The target is a SnoaL-like domain-containing protein from an unclassified Microbispora.

Target sequence: MPATPRDLLDRFQQAMLDFSPDSLADLFADEAIYEFVFWTPHRGPSQRYDGREEIRAGFRAAWGSVSKSPLTGFREVCVHETADAEVIISEGEMNAVNHATGRPFTSRFVLVLRARDGRIVHLRDYSDVLRTAAGLGRLTQLFDQVHAESAL

Starting minibinder: SRRERVTDRFRDKLESQLDKLEELIERAKDNPALLDIVEEAYDNQKDEYDLFMAGKDGLTEEDVDYIDAAFDNNNFDYDKLADMFRRHAR

Structure prediction before any mutation:
């Protein structure tokens, strides 16, 4: 039997905990979309990875720049089945630690996941960018990027 | 000296980040959710600064090489840096 949307959500969370770009990318269909909703400007193209291999390369680049995963678990995950059997919505709390400082932090999320034929075909990731950046000690870097682009 | 130049440059980077966060805290004082976010960022940044100050005088040539390369590549592994400073902290 093909993996259900719930099966794929569970494996997605485990791949994040495993810090494995390959395990993550393999859950997606060849032409799947991974969309970063809160990075998408009101006027401009959606911020996303188009296709399994772009997803793989993107997470390799992002995760290869740190020594170890900050993620320690998920809590208060609530899963909502929808009238469309392909679509599941998950919301919850990501638990993490800043390994540089030892400080635990949390960040909340919503994921809208569409599955087809045992693979994820579209993921909208509504992660809390500000809380994540603050917890990782990267808030000033985030603001510096915005200010530099605005000044151009 | 090269060691002094590289460590001074990294200190200046960390102090600039703290200055920005102190300003953001003042500007956020009447917005509890934003203040909470910025204070968390400050606490992490202050801990990293304090660790650097505790360990900076003991850095090896290899440690200095890493920091210098991180500037050249604009790519800092802050977990590695924290471990580096921790090994030399007084």
């Amino acid at each position: 039997m093909p993996a259900t949307p719930r099966d794929l959500l569970d494996r997605f969370q485990q791949a994040m905990l495993d810090f494995s770009p390959d395990s993550l990318a393999d859950l997606f269909a060849d032409e799947a979309i991974y969309e970063f909703v809160f990075w998408t400007p009101h006027r401009g193209p959606s911020q996303r990875y188009d296709g399994r291999e772009e997803i793989r390369a993107g997470f390799r680049a992002a995760w290869g720049s740190v020594s170890k995963s900050p993620l320690t678990g998920f809590r208060e995950v609530c899963v909502h089945e929808t009238a469309d059997a392909e679509v599941i919505i998950s919301e919850g709390e990501m638990n993490a630690v800043n390994h540089a400082t030892g400080r635990p932090f949390t960040s909340r999320f919503v994921l809208v996941l569409r599955a087809r034929d045992g693979r994820i075909v579209h993921l909208r990731d509504y992660s809390d960018v500000l809380r994540t950046a603050a917890g990782l000690g990267r808030l000033t870097q985030l603001f510096d990027q915005v200010h530099a682009e605005s000044a151009l | 000296s090269r060691r002094e130049r590289v460590t001074d440059r990294f200190r200046d980077k960390l102090e600039s980040q703290l200055d920005k966060l102190e300003e953001l805290i003042e500007r956020a004082k009447d917005n509890p959710a934003l203040l909470d976010i910025v204070e968390e960022a400050y606490d992490n940044q202050k801990d990293e600064y304090d660790l650097f100050m505790a360990g900076k005088d003991g850095l090896t040539e290899e440690d200095v090489d890493y920091i210098d390369a991180a500037f050249d590549n604009n790519n800092f592994d802050y977990d590695k840096l924290a471990d580096m400073f921790r090994r030399h902290a007084r």

All structures and effects described here come from computation, not experiment.

## Position 33

The binder's Ala33, in helix 2, only grazes the target's Arg131. Is A33E predicted to make a better binder?

Yes, and this variant becomes the baseline. Glu33 forms a salt bridge with Arg131, probably helping because it adds the reach and negative charge that alanine lacks.

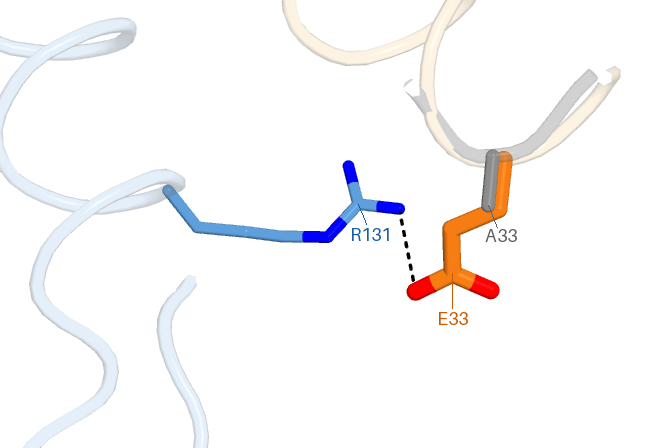
A33E beside target Arg131, with the old side chain gray, the new one orange and the target blue. Only one of the repeated predictions is pictured each time, with dashes for its possible hydrogen bonds; a bond that most other predictions lack is treated as absent in the text.

## Position 20

Lys20, in binder helix 1, forms a salt bridge with the target's Asp144. Which way does K20E shift predicted affinity?

Neither way appreciably, so the baseline stays. Glu20 merely brushes the target's Thr140 and Phe143. The lost bridge may be dispensable, or offset by new contacts from the binder's Asp43 and Gln45.

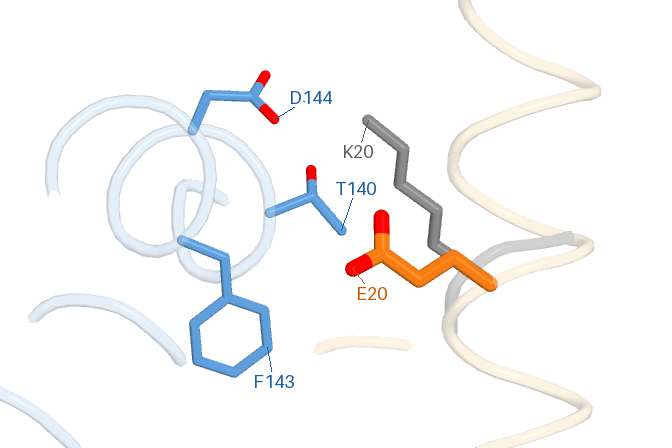
K20E with target Thr140, Phe143 and Asp144.

## Positions 48 and 78

The binder's Glu48 (helix 2) skims target Asn98, Ala100, Thr101 and Leu136, while its Tyr78 (helix 4) rests against Arg138 and hydrogen-bonds to Gln141. Does E48D with Y78W raise, lower or preserve modelled binding?

It lowers it, and neither mutation is kept. Asp48 gains a salt bridge to Arg138, and Trp78 still lies against that arginine. However, the bond to Gln141 disappears, as does one from binder Asp79 to the target's Ala100 backbone. These losses may outweigh the gain.

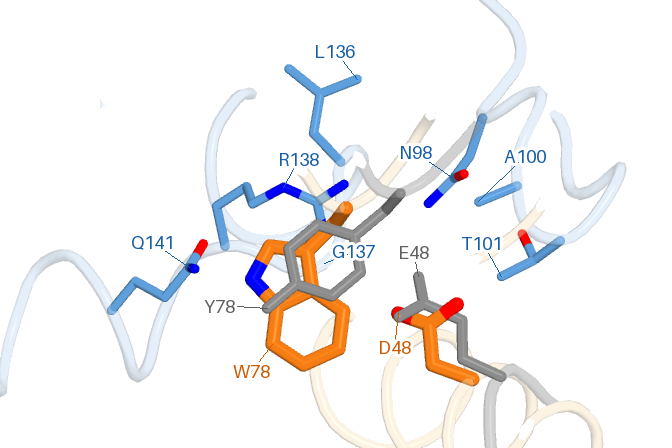
E48D and Y78W with target residues including Thr101, Arg138 and Gln141.

## Positions 37 and 44

In binder helix 2, Ile37 packs against target Leu130 and Arg131. Its helix neighbor Asn44 hydrogen-bonds to target Asn98, Thr101 and the backbone of Ala134 and Gly135. Is the I37A, N44L variant expected to keep, gain or lose binding?

It is expected to lose a great deal and is set aside. No reliable bound arrangement emerges. Alanine offers less nonpolar surface and leucine's side chain cannot hydrogen-bond, so either could be responsible.

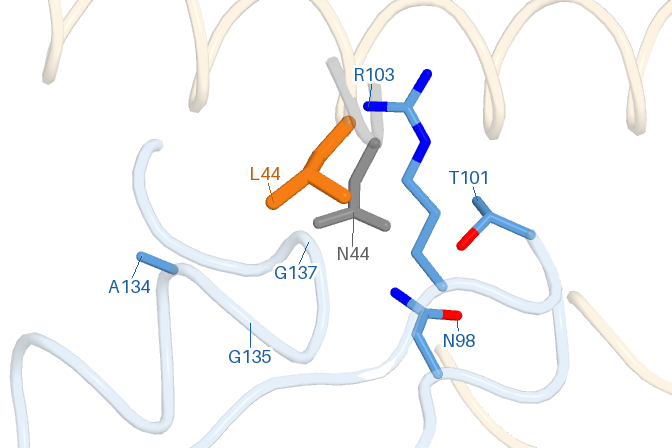
N44L with target residues including Asn98, Thr101, Ala134 and Gly135.

## Position 9

Arg9, in binder helix 1, has no lasting contact with the target. Does R9E improve predicted binding?

No, it is about the same, and Arg9 stays. Glu9 makes no stable contact either, which probably explains why the charge reversal is tolerated. The binder's Asp79 loses its bond to target Ala100 at no evident cost.

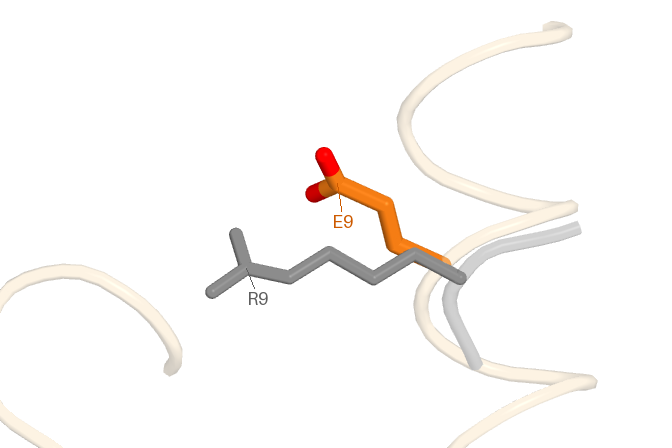
R9E, with no target residue near enough to draw.

## Positions 43 and 86

The binder's Asp43 (helix 2) lightly touches target Arg103, and its Arg86 (helix 4) hydrogen-bonds to the target's Ala100 backbone. In which direction does D43T with R86E move computed affinity?

Sharply downward, so both are dropped. Thr43 packs against Arg103, but Glu86 loses contact, and binder Asp79 also lets go of Ala100. A weakened grip by helix 4 is plausible, though removing the negative charge near Arg103 could matter too.

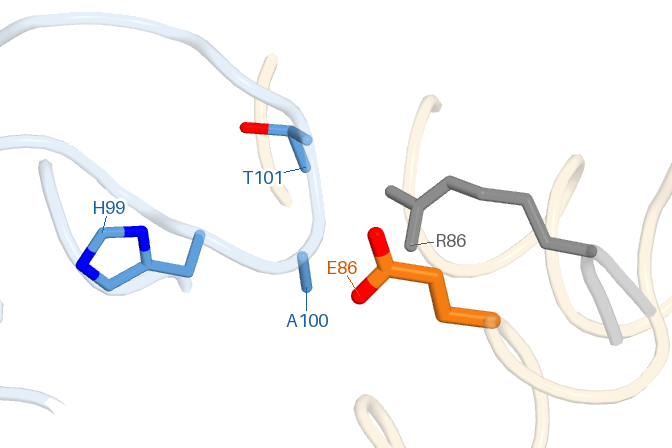
R86E with target His99, Ala100 and Thr101.

## Serine at 47

Asp47, in binder helix 2, lies against target Thr101 and forms a salt bridge with Arg103. Does D47S raise, lower or preserve predicted binding?

It lowers it, and Asp47 remains. Ser47 still meets Thr101, but the salt bridge becomes a hydrogen bond. Serine may be too small to make up for the missing charge.

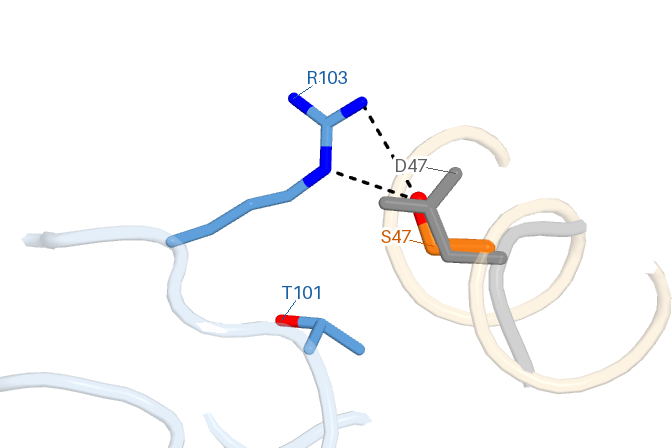
D47S with target Thr101 and Arg103.

## Threonine at 47

Starting from the same Asp47, with its contacts to target Thr101 and Arg103, should we expect D47T to keep, gain or lose binding?

It is expected to keep it, leaving the baseline unchanged. Thr47 makes the same contacts as serine, and binder Arg86 gains a hydrogen bond to the target's His99 backbone. That bond or threonine's extra methyl group may compensate for the lost charge.

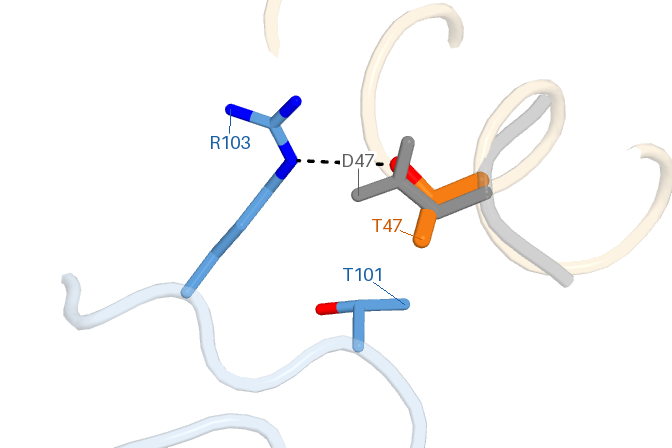
D47T with target Thr101 and Arg103.

## Positions 20 and 66

The binder's Lys20 pairs with target Asp144, while its Tyr66, in helix 3, makes no persistent target contact. Does K20E with Y66F give a better binder in the model?

Yes, and both enter the baseline. Glu20 sits near the like-charged Asp144, Phe66 stays off the interface, and binder Asn44 gains packing against target Arg103. Because K20E alone was neutral, the benefit presumably comes from Y66F or the combination. The contacts do not clearly explain it.

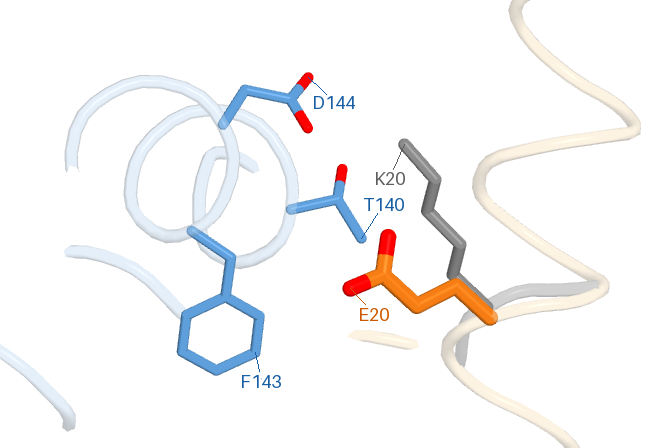
K20E with target Thr140, Phe143 and Asp144.

## Positions 36 and 51

In binder helix 2, Asp36 forms a salt bridge with target Arg131, and Leu51 just reaches target Ala100. Which way does D36M with L51A shift predicted affinity?

Far downward, and the pair is discarded. The model finds no convincing placement for the binder. Methionine cannot replace the charge pair, and alanine might weaken the binder's own packing, but the two effects cannot be separated.

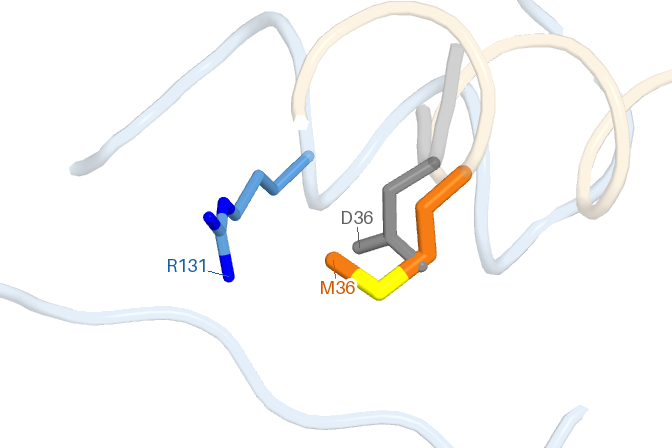
D36M with target Arg131.

## Position 45

Gln45, in binder helix 2, makes only glancing contact with target Gly137 and Thr140. Does Q45V raise, lower or preserve computed binding?

It lowers it greatly, so Gln45 stays. The binder docks differently, with Val45 grazing target Arg103. The light original contacts hardly explain this, although valine's branched side chain suits helices poorly and may disturb this one.

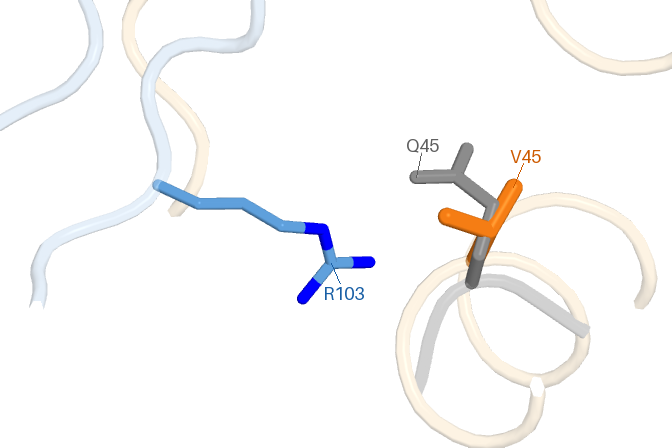
Q45V with target Arg103, the earlier binder superimposed on the variant's pose.

## Position 40

Glu40, in binder helix 2, packs against the target's Gly135. Is the E40R variant likely to keep, gain or lose binding?

It is predicted to lose binding and is not retained. Arg40 only skims target Pro104, Phe105, Ala134 and Gly135, and binder Asp36 loses its salt bridge to Arg131. A positive side chain probably suits this arginine-bearing surface poorly.

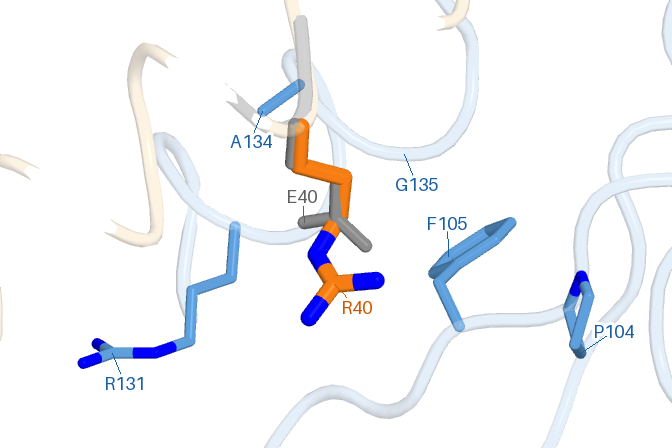
E40R with target Pro104, Phe105, Arg131, Ala134 and Gly135.

## Positions 48 and 71

The binder's Glu48 brushes target Ala100 and Thr101, while its Phe71, in helix 3, has no regular target contact. Is E48I with F71L predicted to bind better?

Yes, and this variant is the new baseline. Ile48 packs against Thr101, while Leu71 remains off the interface. Target Asp144 gains a salt bridge from binder Lys13 and no longer has Glu20 close by. Nonpolar packing and better charge pairing may both help, but neither mutation can be credited alone.

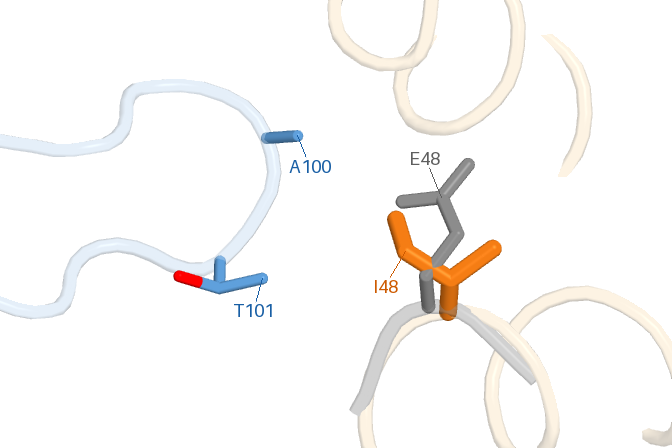
E48I with target Ala100 and Thr101.

## Positions 37 and 48

Binder Ile37 rests against target Leu130 and Arg131, and binder Ile48 against Thr101. Where does I37Y with I48N take predicted affinity?

Steeply down, so both isoleucines stay. No dependable complex is modelled. Tyrosine may crowd its site, asparagine may give up useful nonpolar packing, or both.

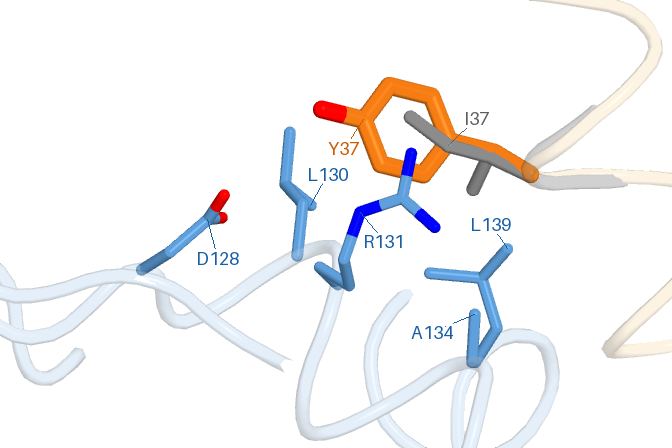
I37Y with target Asp128, Leu130, Arg131, Ala134 and Leu139.

## Position 48

The binder's Ile48 sits against target Thr101. Does I48K raise, lower or preserve modelled binding?

It lowers it markedly and is not adopted. Lys48 trades that packing for a hydrogen bond to the target's Gly137 backbone. Binder Glu40 also loses contact with target Ala134, and binder Asn74 with Asp144. The lost packing and a positive charge near target Arg138 are plausible causes.

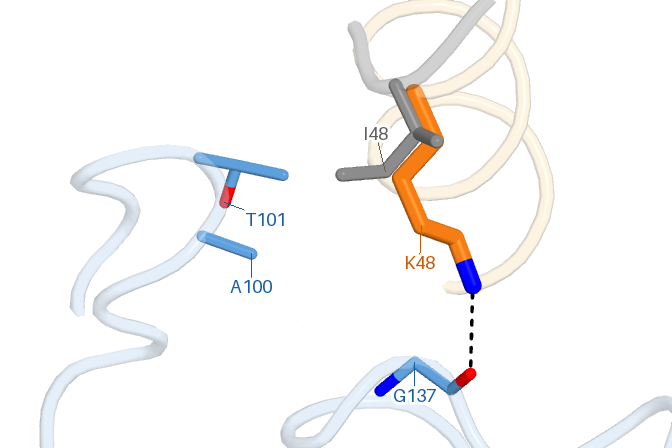
I48K with target Ala100, Thr101 and Gly137.

## Positions 37 and 51

Binder Ile37 contacts target Leu130 and Arg131, while binder Leu51 barely reaches Ala100. Would you expect the I37W, L51V variant to keep, gain or lose binding?

The prediction is a heavy loss, and the baseline stands. Trp37 lies against Arg131 and Ala134 instead of Leu130, and Val51 loses contact. The binder's Glu40 and Asn44 lose their hold on Ala134, and its Asn74 no longer bonds to Asp144. The large ring may displace helix 2, though L51V could contribute.

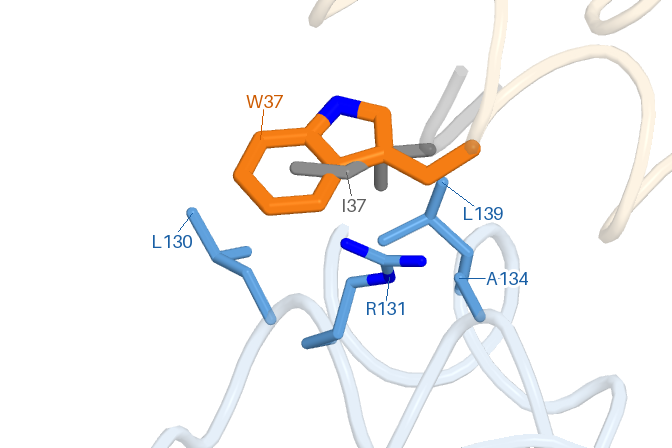
I37W with target Leu130, Arg131, Ala134 and Leu139.

## What the target wants

The best design carries K20E, A33E, E48I, Y66F and F71L. It is predicted to bind far better than the start, with a confidently modelled interface.

Final sequence: SRRERVTDRFRDKLESQLDELEELIERAKDNPELLDIVEEAYDNQKDIYDLFMAGKDGLTEEDVDFIDAALDNNNFDYDKLADMFRRHAR

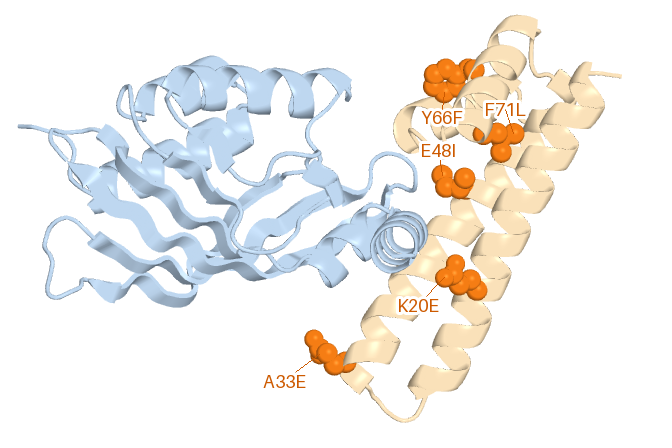
The final complex, with the target pale blue, the binder pale orange and the changed side chains as orange spheres.

The predictions favor a binder whose helix 2 carries the interface. They favor acidic Glu33 and Asp36 facing target Arg131, Glu40 against Ala134 and Gly135, and aspartate or threonine at 47 facing Arg103. Binder Asn44 supplies a hydrogen-bond network, with Gln45 best left beside it. Medium-sized nonpolar side chains appear to suit binder position 37, against Leu130, and position 48, against Thr101.

On the flanks, the binder's Lys13 and Asn74 engage target Asp144, its Gln17, Leu21 and Leu24 cover Thr140 and Phe143, and its Asp79, Ala82 and Arg86 hold Ala100.

The predictions argue against arginine at binder position 40, valine at 45, serine at 47 and lysine at 48. They also discourage alanine or aromatic rings at 37, shortening Leu51, and replacing Asp36, Asp43, Asn44, Tyr78 or Arg86, although that evidence comes only from paired mutations.